The target was a colicin D C-terminal domain-containing protein from Duganella, possibly a single domain of it, with the sequence: MNTGYRWMHFRMKRLQHTFRHARNFGVLGTSNKNTLAAFRRALLAHIASPHTTVLEGYYRNRPVTHFIDLRSGLNVMRGADGYYLSGWRLNERQFGCLLNSGRVGGAKS

The starting binder was a 115-residue nanobody (VHH): QVQLQESGGGLVQPGGSLRLSCAASGSVSSLDFTGWYRQPPGKQREWVATITRDGYLQYADSVKGRFAISRDNAKNTVYLQMNDLKPEDTAVYYCNALVGGRLSWGQGTQVTVSS

Modelled complex:
């Protein structure tokens, strides 16, 4: 289903807003032009990696594609519009929810 | 694309053991992962263990050292060996599998740990 779709686009405001997660992707320091560029590169490398599993699901009831590294729990979400939404290293409960239902951060009703 | 059937549940005393089986039909060699989950009475279903296509194993902290997930490719079956069972392990146990970005589920098997 998701063969060949290991790409995404970025909105700068979204990248800046989610920079609080950048250390999960090995990007240290405060948000600036250089660290934002590094963060974008790390996110692209994550979704392009063949070690990252693609899982269709939801983030807060919003349809997304999850790019999950099953070994580390590191997850990146792409919206249905092809744009980066967010990503971070899932804790055990979030990881289990993702593998259970494809959902992160949403109410289950 | 993949159909899953659990078996091996039952009633067991605390400290006992059970082995659950998740038999798969369809394209099992193309699975990204197979996992075990449980739903205790009155609680939400929770993740227990995962085996990936390349054989990487992961466990929830609550079962580490007591449960072991394994796979027999000749039988297209994933197992959950449960040792040193405790009353809190009482649940309906489910398996799932990921193929082509989508999850498939079994129907579940009851495990009851009670004296």
């Amino acid at each position: 289903m998701n063969t060949g779709y290991r790409w995404m686009h970025f909105r700068m405001k979204r990248l800046q807003h989610t920079f609080r997660h950048a250390r999960n992707f090995g990007v240290l320091g405060t948000s600036n032009k250089n660290t934002l560029a590094a963060f974008r590169r790390a996110l692209l490398a994550h979704i392009a990696s063949p070690h990252t599993t693609v899982l269709e699901g939801y983030y807060r009831n919003r349809p997304v594609t999850h790019f999950i590294d099953l070994r580390s729990g590191l997850n990146v979400m792409r919206g249905a519009d092809g744009y980066y939404l967010s990503g971070w290293r899932l804790n055990e409960r979030q990881f289990g929810c993702l593998l259970n239902s494809g959902r992160v951060g949403g109410a289950k009703s | 694309q993949v159909q899953l059937q659990e078996s091996g549940g039952g009633l067991v005393q605390p400290g006992g053991s059970l082995r659950l089986s998740c038999a798969a039909s369809g394209s099992v060699s193309s699975l990204d992962f197979t996992g075990w989950y449980r739903q205790p009475p009155g609680k939400q279903r929770e993740w227990v263990a995962t085996i990936t296509r390349d054989g990487y194993l992961q466990y929830a902290d609550s079962v580490k050292g007591r449960f072991a997930i394994s796979r027999d490719n000749a039988k297209n079956t994933v197992y959950l060996q449960m040792n040193d069972l405790k009353p809190e392990d009482t649940a309906v146990y489910y398996c799932n599998a990921l193929v082509g970005g989508r999850l498939s589920w079994g129907q579940g098997t009851q495990v009851t740990v009670s004296s």

Residues are numbered sequentially along each chain, not by an antibody scheme. All structures and binding effects described here were computed, and none was measured.

The site spanned a helical stretch (E92, F95, G96, L99, N100 and S101), strand residues T53, L55 and E56, and loop residues L70 and R71. The nanobody's framework lay against the helical stretch, CDR2 faced the loop, and CDR1 and CDR3 reached the strand. Each variant was made from, and compared with, the best design so far, called the template.

The first variant, N96H and L103W in CDR3, was expected to be a much weaker binder. N96 had hydrogen-bonded to the backbone of target L99, and L103 had rested on target S101. Larger rings may have crowded this region, but no reliable pose emerged to show it.

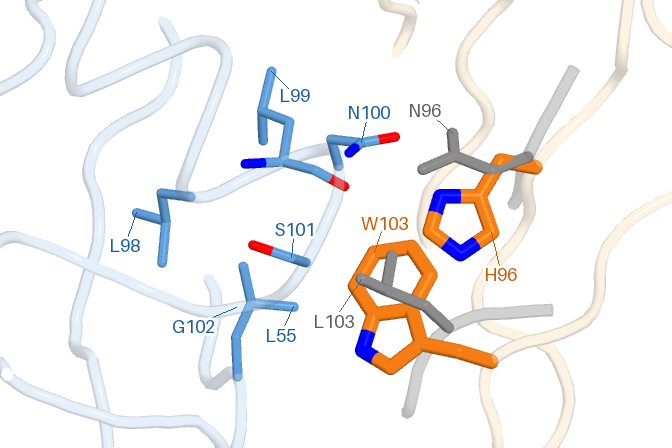
N96H and L103W near target L99, N100 and S101, with old side chains gray, new ones orange and target residues blue. Only one of the repeated predictions is pictured each time, with dashes for its possible hydrogen bonds; the text follows the consensus of the predictions, so the two can differ.

Combining D54E, G101S and L103D also gave what was expected to be a much weaker binder. The edits altered the CDR2 salt bridge partner of target R71, a CDR3 glycine that paired with the backbone of target E56, and the leucine on target S101. The variant could not be placed confidently, leaving the cause open.

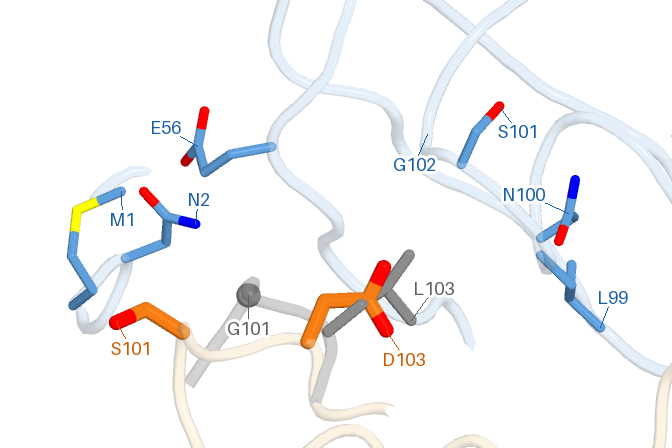
G101S and L103D near target E56 and S101, with the variant laid onto the earlier design's pose.

With Y56F and Q58K in CDR2, the nanobody was expected to be a stronger binder, and this variant became the template. F56 lay against target R71 as the tyrosine had. K58 kept the contact with target F95 but gave up the glutamine's hydrogen bonds to the backbone of target L70 and R71, while framework Y37 gained one to the backbone of target N100. Lysine's long aliphatic stem may suit the F95 ring, although neither edit was tested alone.

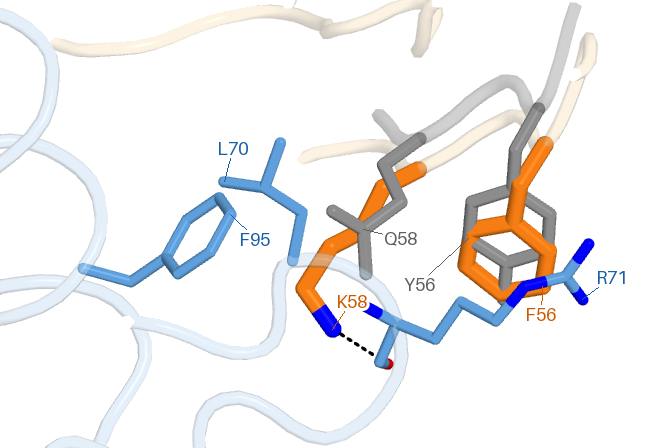
Y56F and Q58K beside target L70, R71 and F95.

The next variant joined V28I in CDR1 to the reversals F56Y and K58Q, and was expected to be a much weaker binder. Q58 recovered its backbone hydrogen bonds, Y56 stayed on target R71, and residue 28 had no steady contact in either form. Restoring those bonds was evidently not enough, and the contacts did not explain the size of the loss.

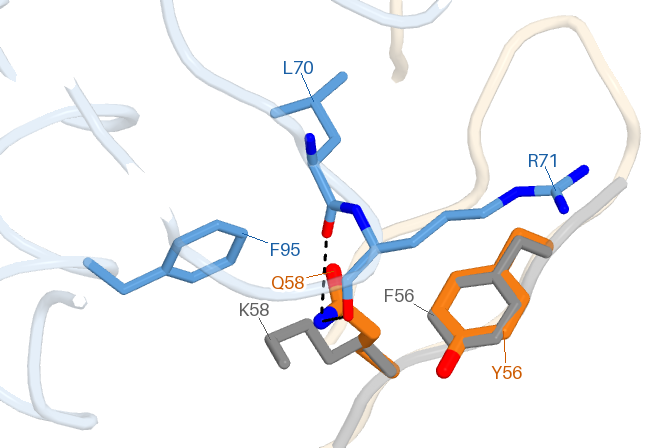
F56Y and K58Q beside target L70, R71 and F95.

F56S, N96H and L103I together were expected to make a weaker binder. H96 touched target L99 without the asparagine's hydrogen bond, and I103 added L99 to the leucine's contacts with target L55 and S101. S56 still met target R71, but binder D54 lost its salt bridge to that arginine. The two lost polar interactions probably outweighed the added packing.

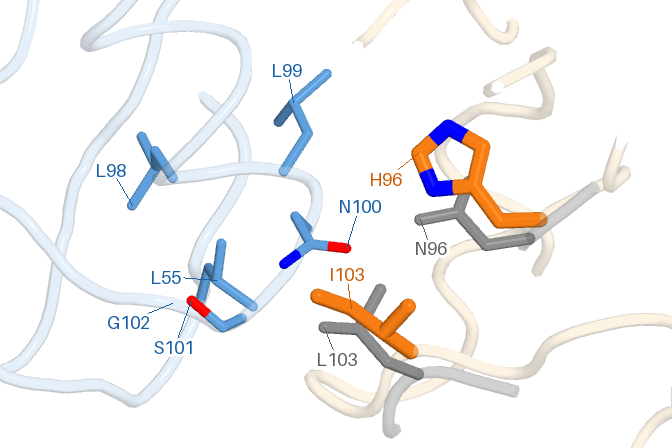
N96H and L103I near target L55, L99 and S101.

A variant carrying F33G, F56L and K58Y was expected to be a much weaker binder. No dependable pose was found. Glycine removed the CDR1 ring that had covered target L70 and L99, a plausible cost, but the side chains facing target R71 and F95 changed too.

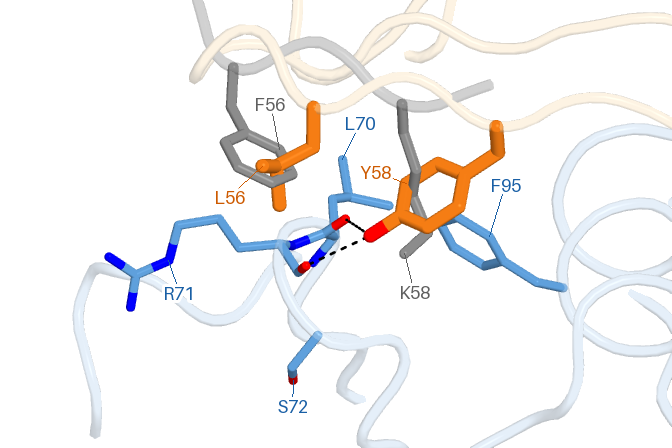
F56L and K58Y near target L70, R71 and F95.

T52S in CDR2, with V99S and G101R in CDR3, yielded what was expected to be a stronger binder, and all three edits were carried forward. In the template, G101 had no steady contact. R101 lay against target Y5, V54 and E56 and formed both a salt bridge and a backbone-to-backbone hydrogen bond with E56, despite the like charge of target R78 nearby. S52 only grazed target L70, where threonine had packed, and residue 99 stayed clear of the target. Binder F33 also reached target T53, and F56 reached target L70. The arginine was the likeliest source of the gain, though it was not isolated.

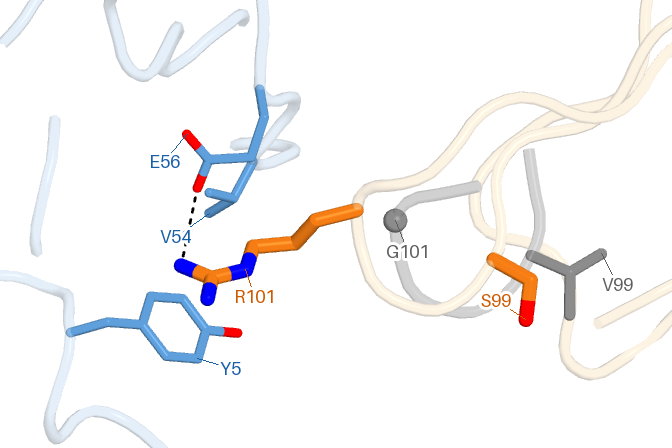
V99S and G101R, with target Y5, V54 and E56.

After F56E and K58S, the design was expected to be a much weaker binder. The glutamate touched target R71 but not L70, and binder D54 lost its salt bridge. The short serine scarcely reached target F95 and lacked the hydrogen bond that K58 made to the R71 backbone in this template. Nonpolar cover thus appeared more useful here than a second acid near R71.

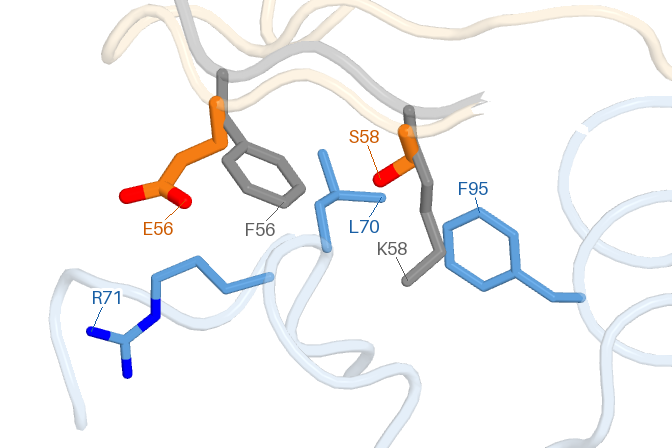
F56E and K58S beside target L70, R71 and F95.

The pair N96W and R101I was likewise expected to produce a much weaker binder. W96 contacted target L99 without a hydrogen bond, and I101 merely brushed target V54 and L55, losing every interaction with E56. CDR1 also lost its contacts with target T53 and L99, suggesting a wider disturbance.

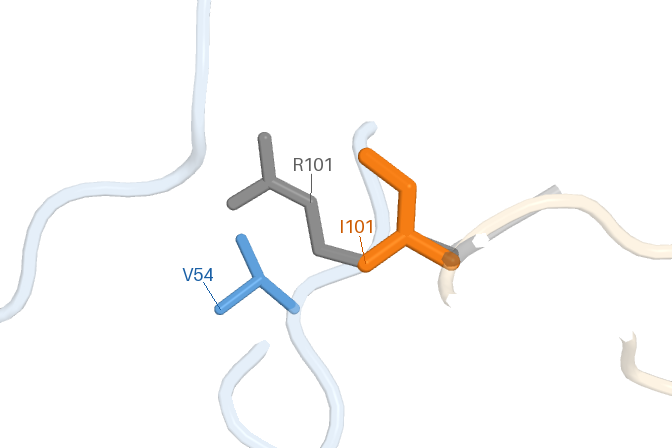
R101I near target V54, with the old binder laid onto the new pose.

D32Q with F56Y was expected to bind about as well as the template, which was retained. Q32 in CDR1 sat on target T53 as the aspartate had, and Y56 covered target L70 and R71, although binder R101 lost its backbone hydrogen bond. Tolerance of tyrosine here hinted that position 58 had mattered more in the earlier CDR2 gain.

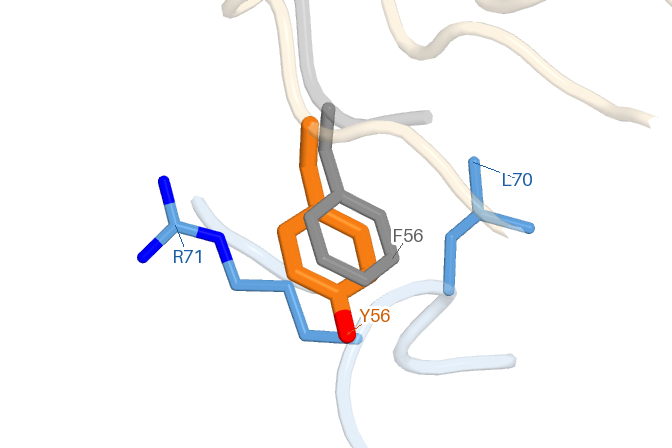
F56Y against target L70 and R71.

The variant with D54N, F56Y and L103F was expected to be a weaker binder. Neutral N54 lost the salt bridge to target R71 and only skimmed target P50 and H51. Y56 kept the ring's contacts, F103 exchanged target S101 for L99, and binder R101 again lost its backbone bond. Since F56Y had been tolerated and packing increased elsewhere, the missing charge was a reasonable suspect.

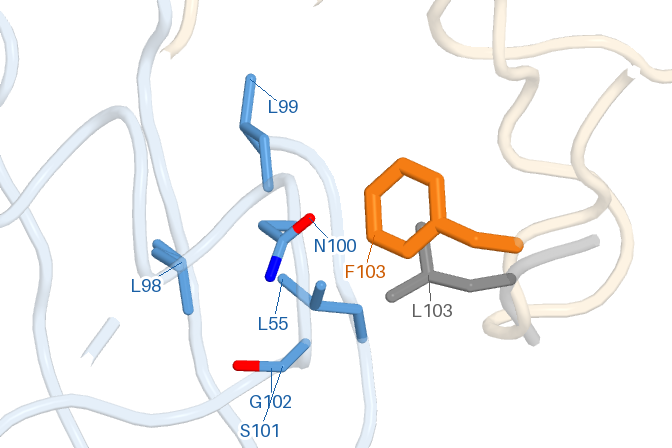
L103F near target L55, L99 and S101.

Introducing K58P, L98P and R101L was expected to give a much weaker binder. P58 still met target F95 but could not hydrogen-bond to the R71 backbone, and P98 in CDR3 largely withdrew from target L55. L101 preserved the arginine's packing and backbone bond, but not its salt bridge. New hydrogen bonds from binder D32 and R53 did not compensate, and the prolines may also have strained the backbone.

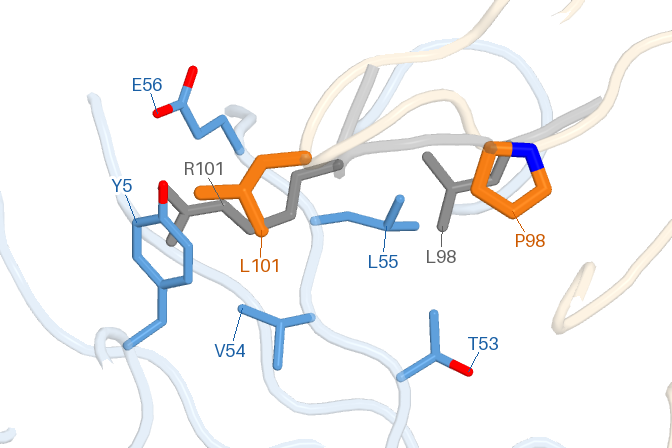
L98P and R101L near target Y5, V54, L55 and E56.

V28T in CDR1 and L57I in CDR2 made a variant that was expected to be a stronger binder, and it became the template. Neither position touched the target steadily before or after, so the contacts offered no explanation. An effect on loop conformation was possible.

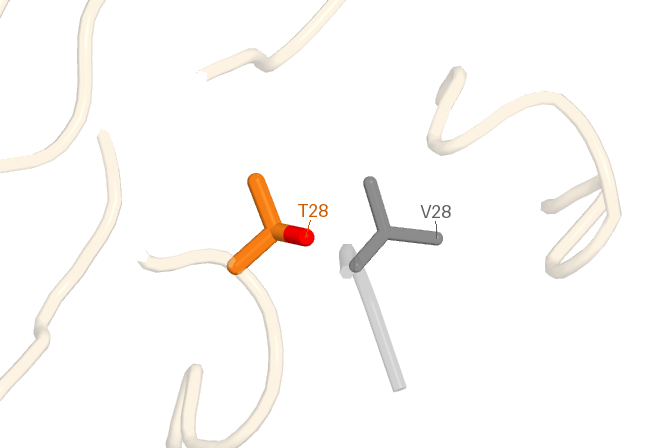
V28T, with the old binder laid onto the new pose and no target residue close enough to be drawn.

For F33V with L98W, expected binding was essentially unchanged, and the template stayed. V33 kept target L70 but lost T53 and L99. W98 kept target L55, reached G102 and hydrogen-bonded to the L99 backbone. Its added bulk may have offset the smaller valine and the contacts lost by binder D32, R101 and L103.

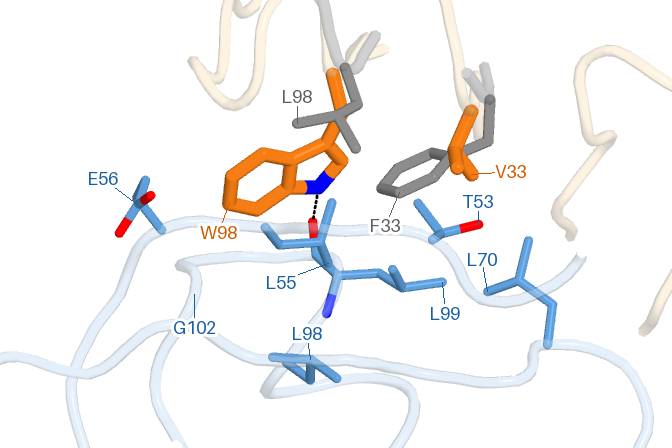
F33V and L98W among target T53, L55, L70, L99 and G102.

The CDR1 edits D32I and F33Y were expected to result in a weaker binder. I32 remained on target T53, while Y33 left T53 and added a hydrogen bond to the backbone of target L99. Binder Y37 and W105 gained backbone partners, but R45 lost its bond to target N100, D61 its packing on target E92, and R101 its backbone bond. The new hydroxyl may have shifted the interface unfavorably.

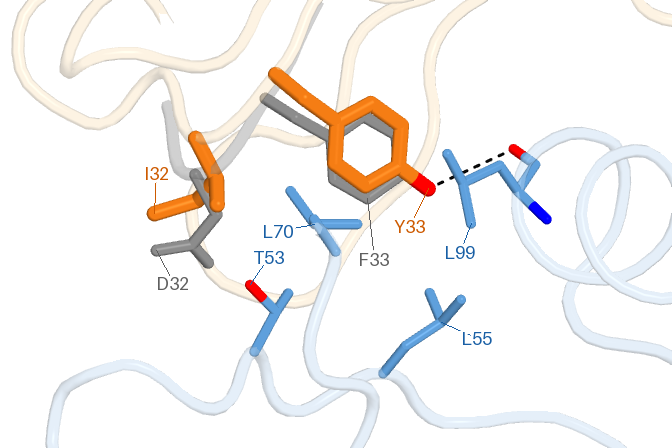
D32I and F33Y near target T53, L70 and L99.

With K58M and R101F, the design was expected to be a much weaker binder. M58 packed against target L70 as well as F95, and F101 lay on target Y5, V54 and E56 with the backbone bond intact. Both positive charges and the E56 salt bridge were gone, however, and extra nonpolar contact apparently could not replace them.

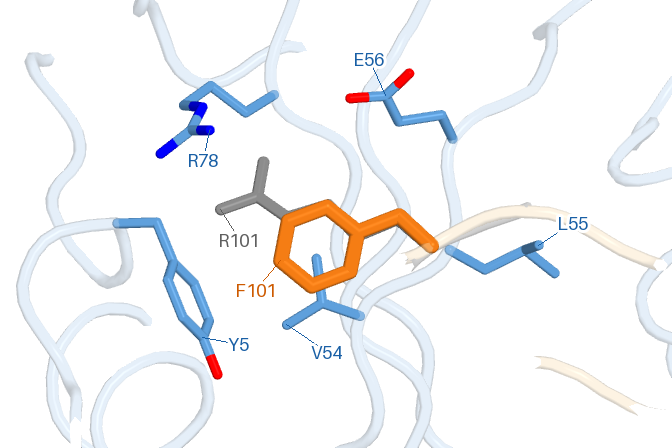
R101F near target Y5, V54, E56 and R78.

F56A combined with N96Q was expected to be a weaker binder. Alanine touched target R71 but no longer L70, whereas Q96 preserved the hydrogen bond to target L99. Binder Y37 switched its hydrogen bonding from target L99 to G96 and N100, and R45 and R101 each lost a hydrogen bond. Either the missing ring or the longer amide could have unsettled the fit.

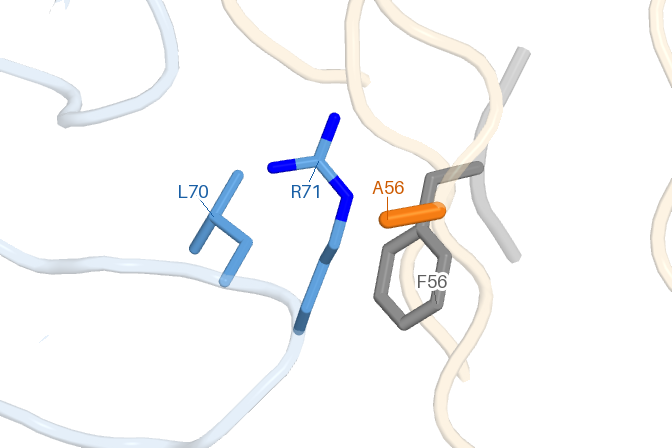
F56A beside target L70 and R71.

A variant with F56I, K58H and R101W was expected to be a much weaker binder. I56 lost target L70, although H58 hydrogen-bonded to its backbone and stayed on target F95. W101 kept the packing and backbone bond at target E56. The salt bridges to target E56 and R71 both disappeared, which probably contributed to the loss.

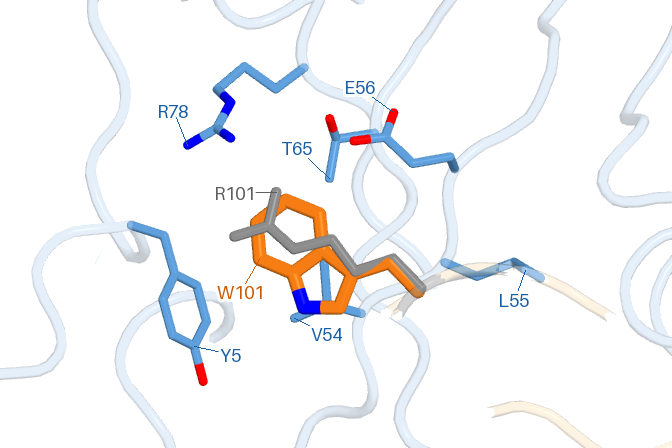
R101W near target Y5, V54, E56 and R78.

The best design carried V28T, T52S, Y56F, L57I, Q58K, V99S and G101R, and was expected to be a much stronger binder than the start, with a confidently modelled interface. Its sequence was: QVQLQESGGGLVQPGGSLRLSCAASGSTSSLDFTGWYRQPPGKQREWVATISRDGFIKYADSVKGRFAISRDNAKNTVYLQMNDLKPEDTAVYYCNALSGRRLSWGQGTQVTVSS

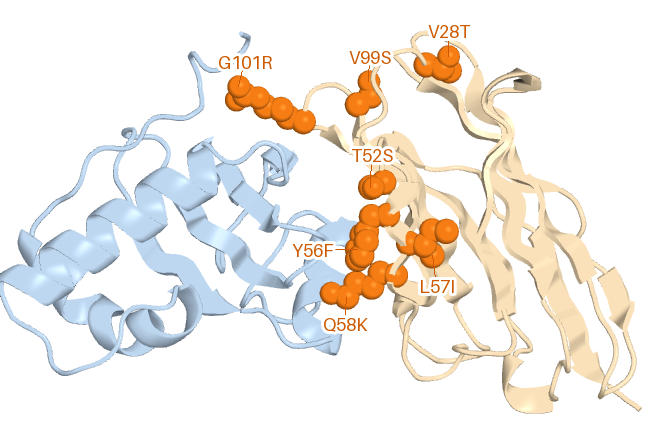
The final complex, with the target pale blue, the binder pale orange and side chains that differ from the start shown as orange spheres.

Overall, the predictions favored a nonpolar center flanked by two salt bridges, from binder D54 to target R71 and from binder R101 to target E56. In the center, binder F33 and L98 covered target L55, L70 and L99, and a smaller residue 33 was tolerated alongside a larger residue 98. The predictions also favored an aromatic ring at binder position 56 against target L70 and R71, lysine at 58 against target F95, asparagine at 96 bonded to the target L99 backbone, and leucine at 103. Framework Y37, R45, W47, D61 and W105, never edited, held the helical stretch.

Because edits always came in groups, these preferences remain inferences. They argue against removing the charge at binder position 54, replacing R101 with a hydrophobic residue, putting a nonaromatic residue at 56, replacing K58, or placing a ring at 96. Added packing or hydrogen bonds did not rescue predicted binding in any variant that lost one of the two salt bridges.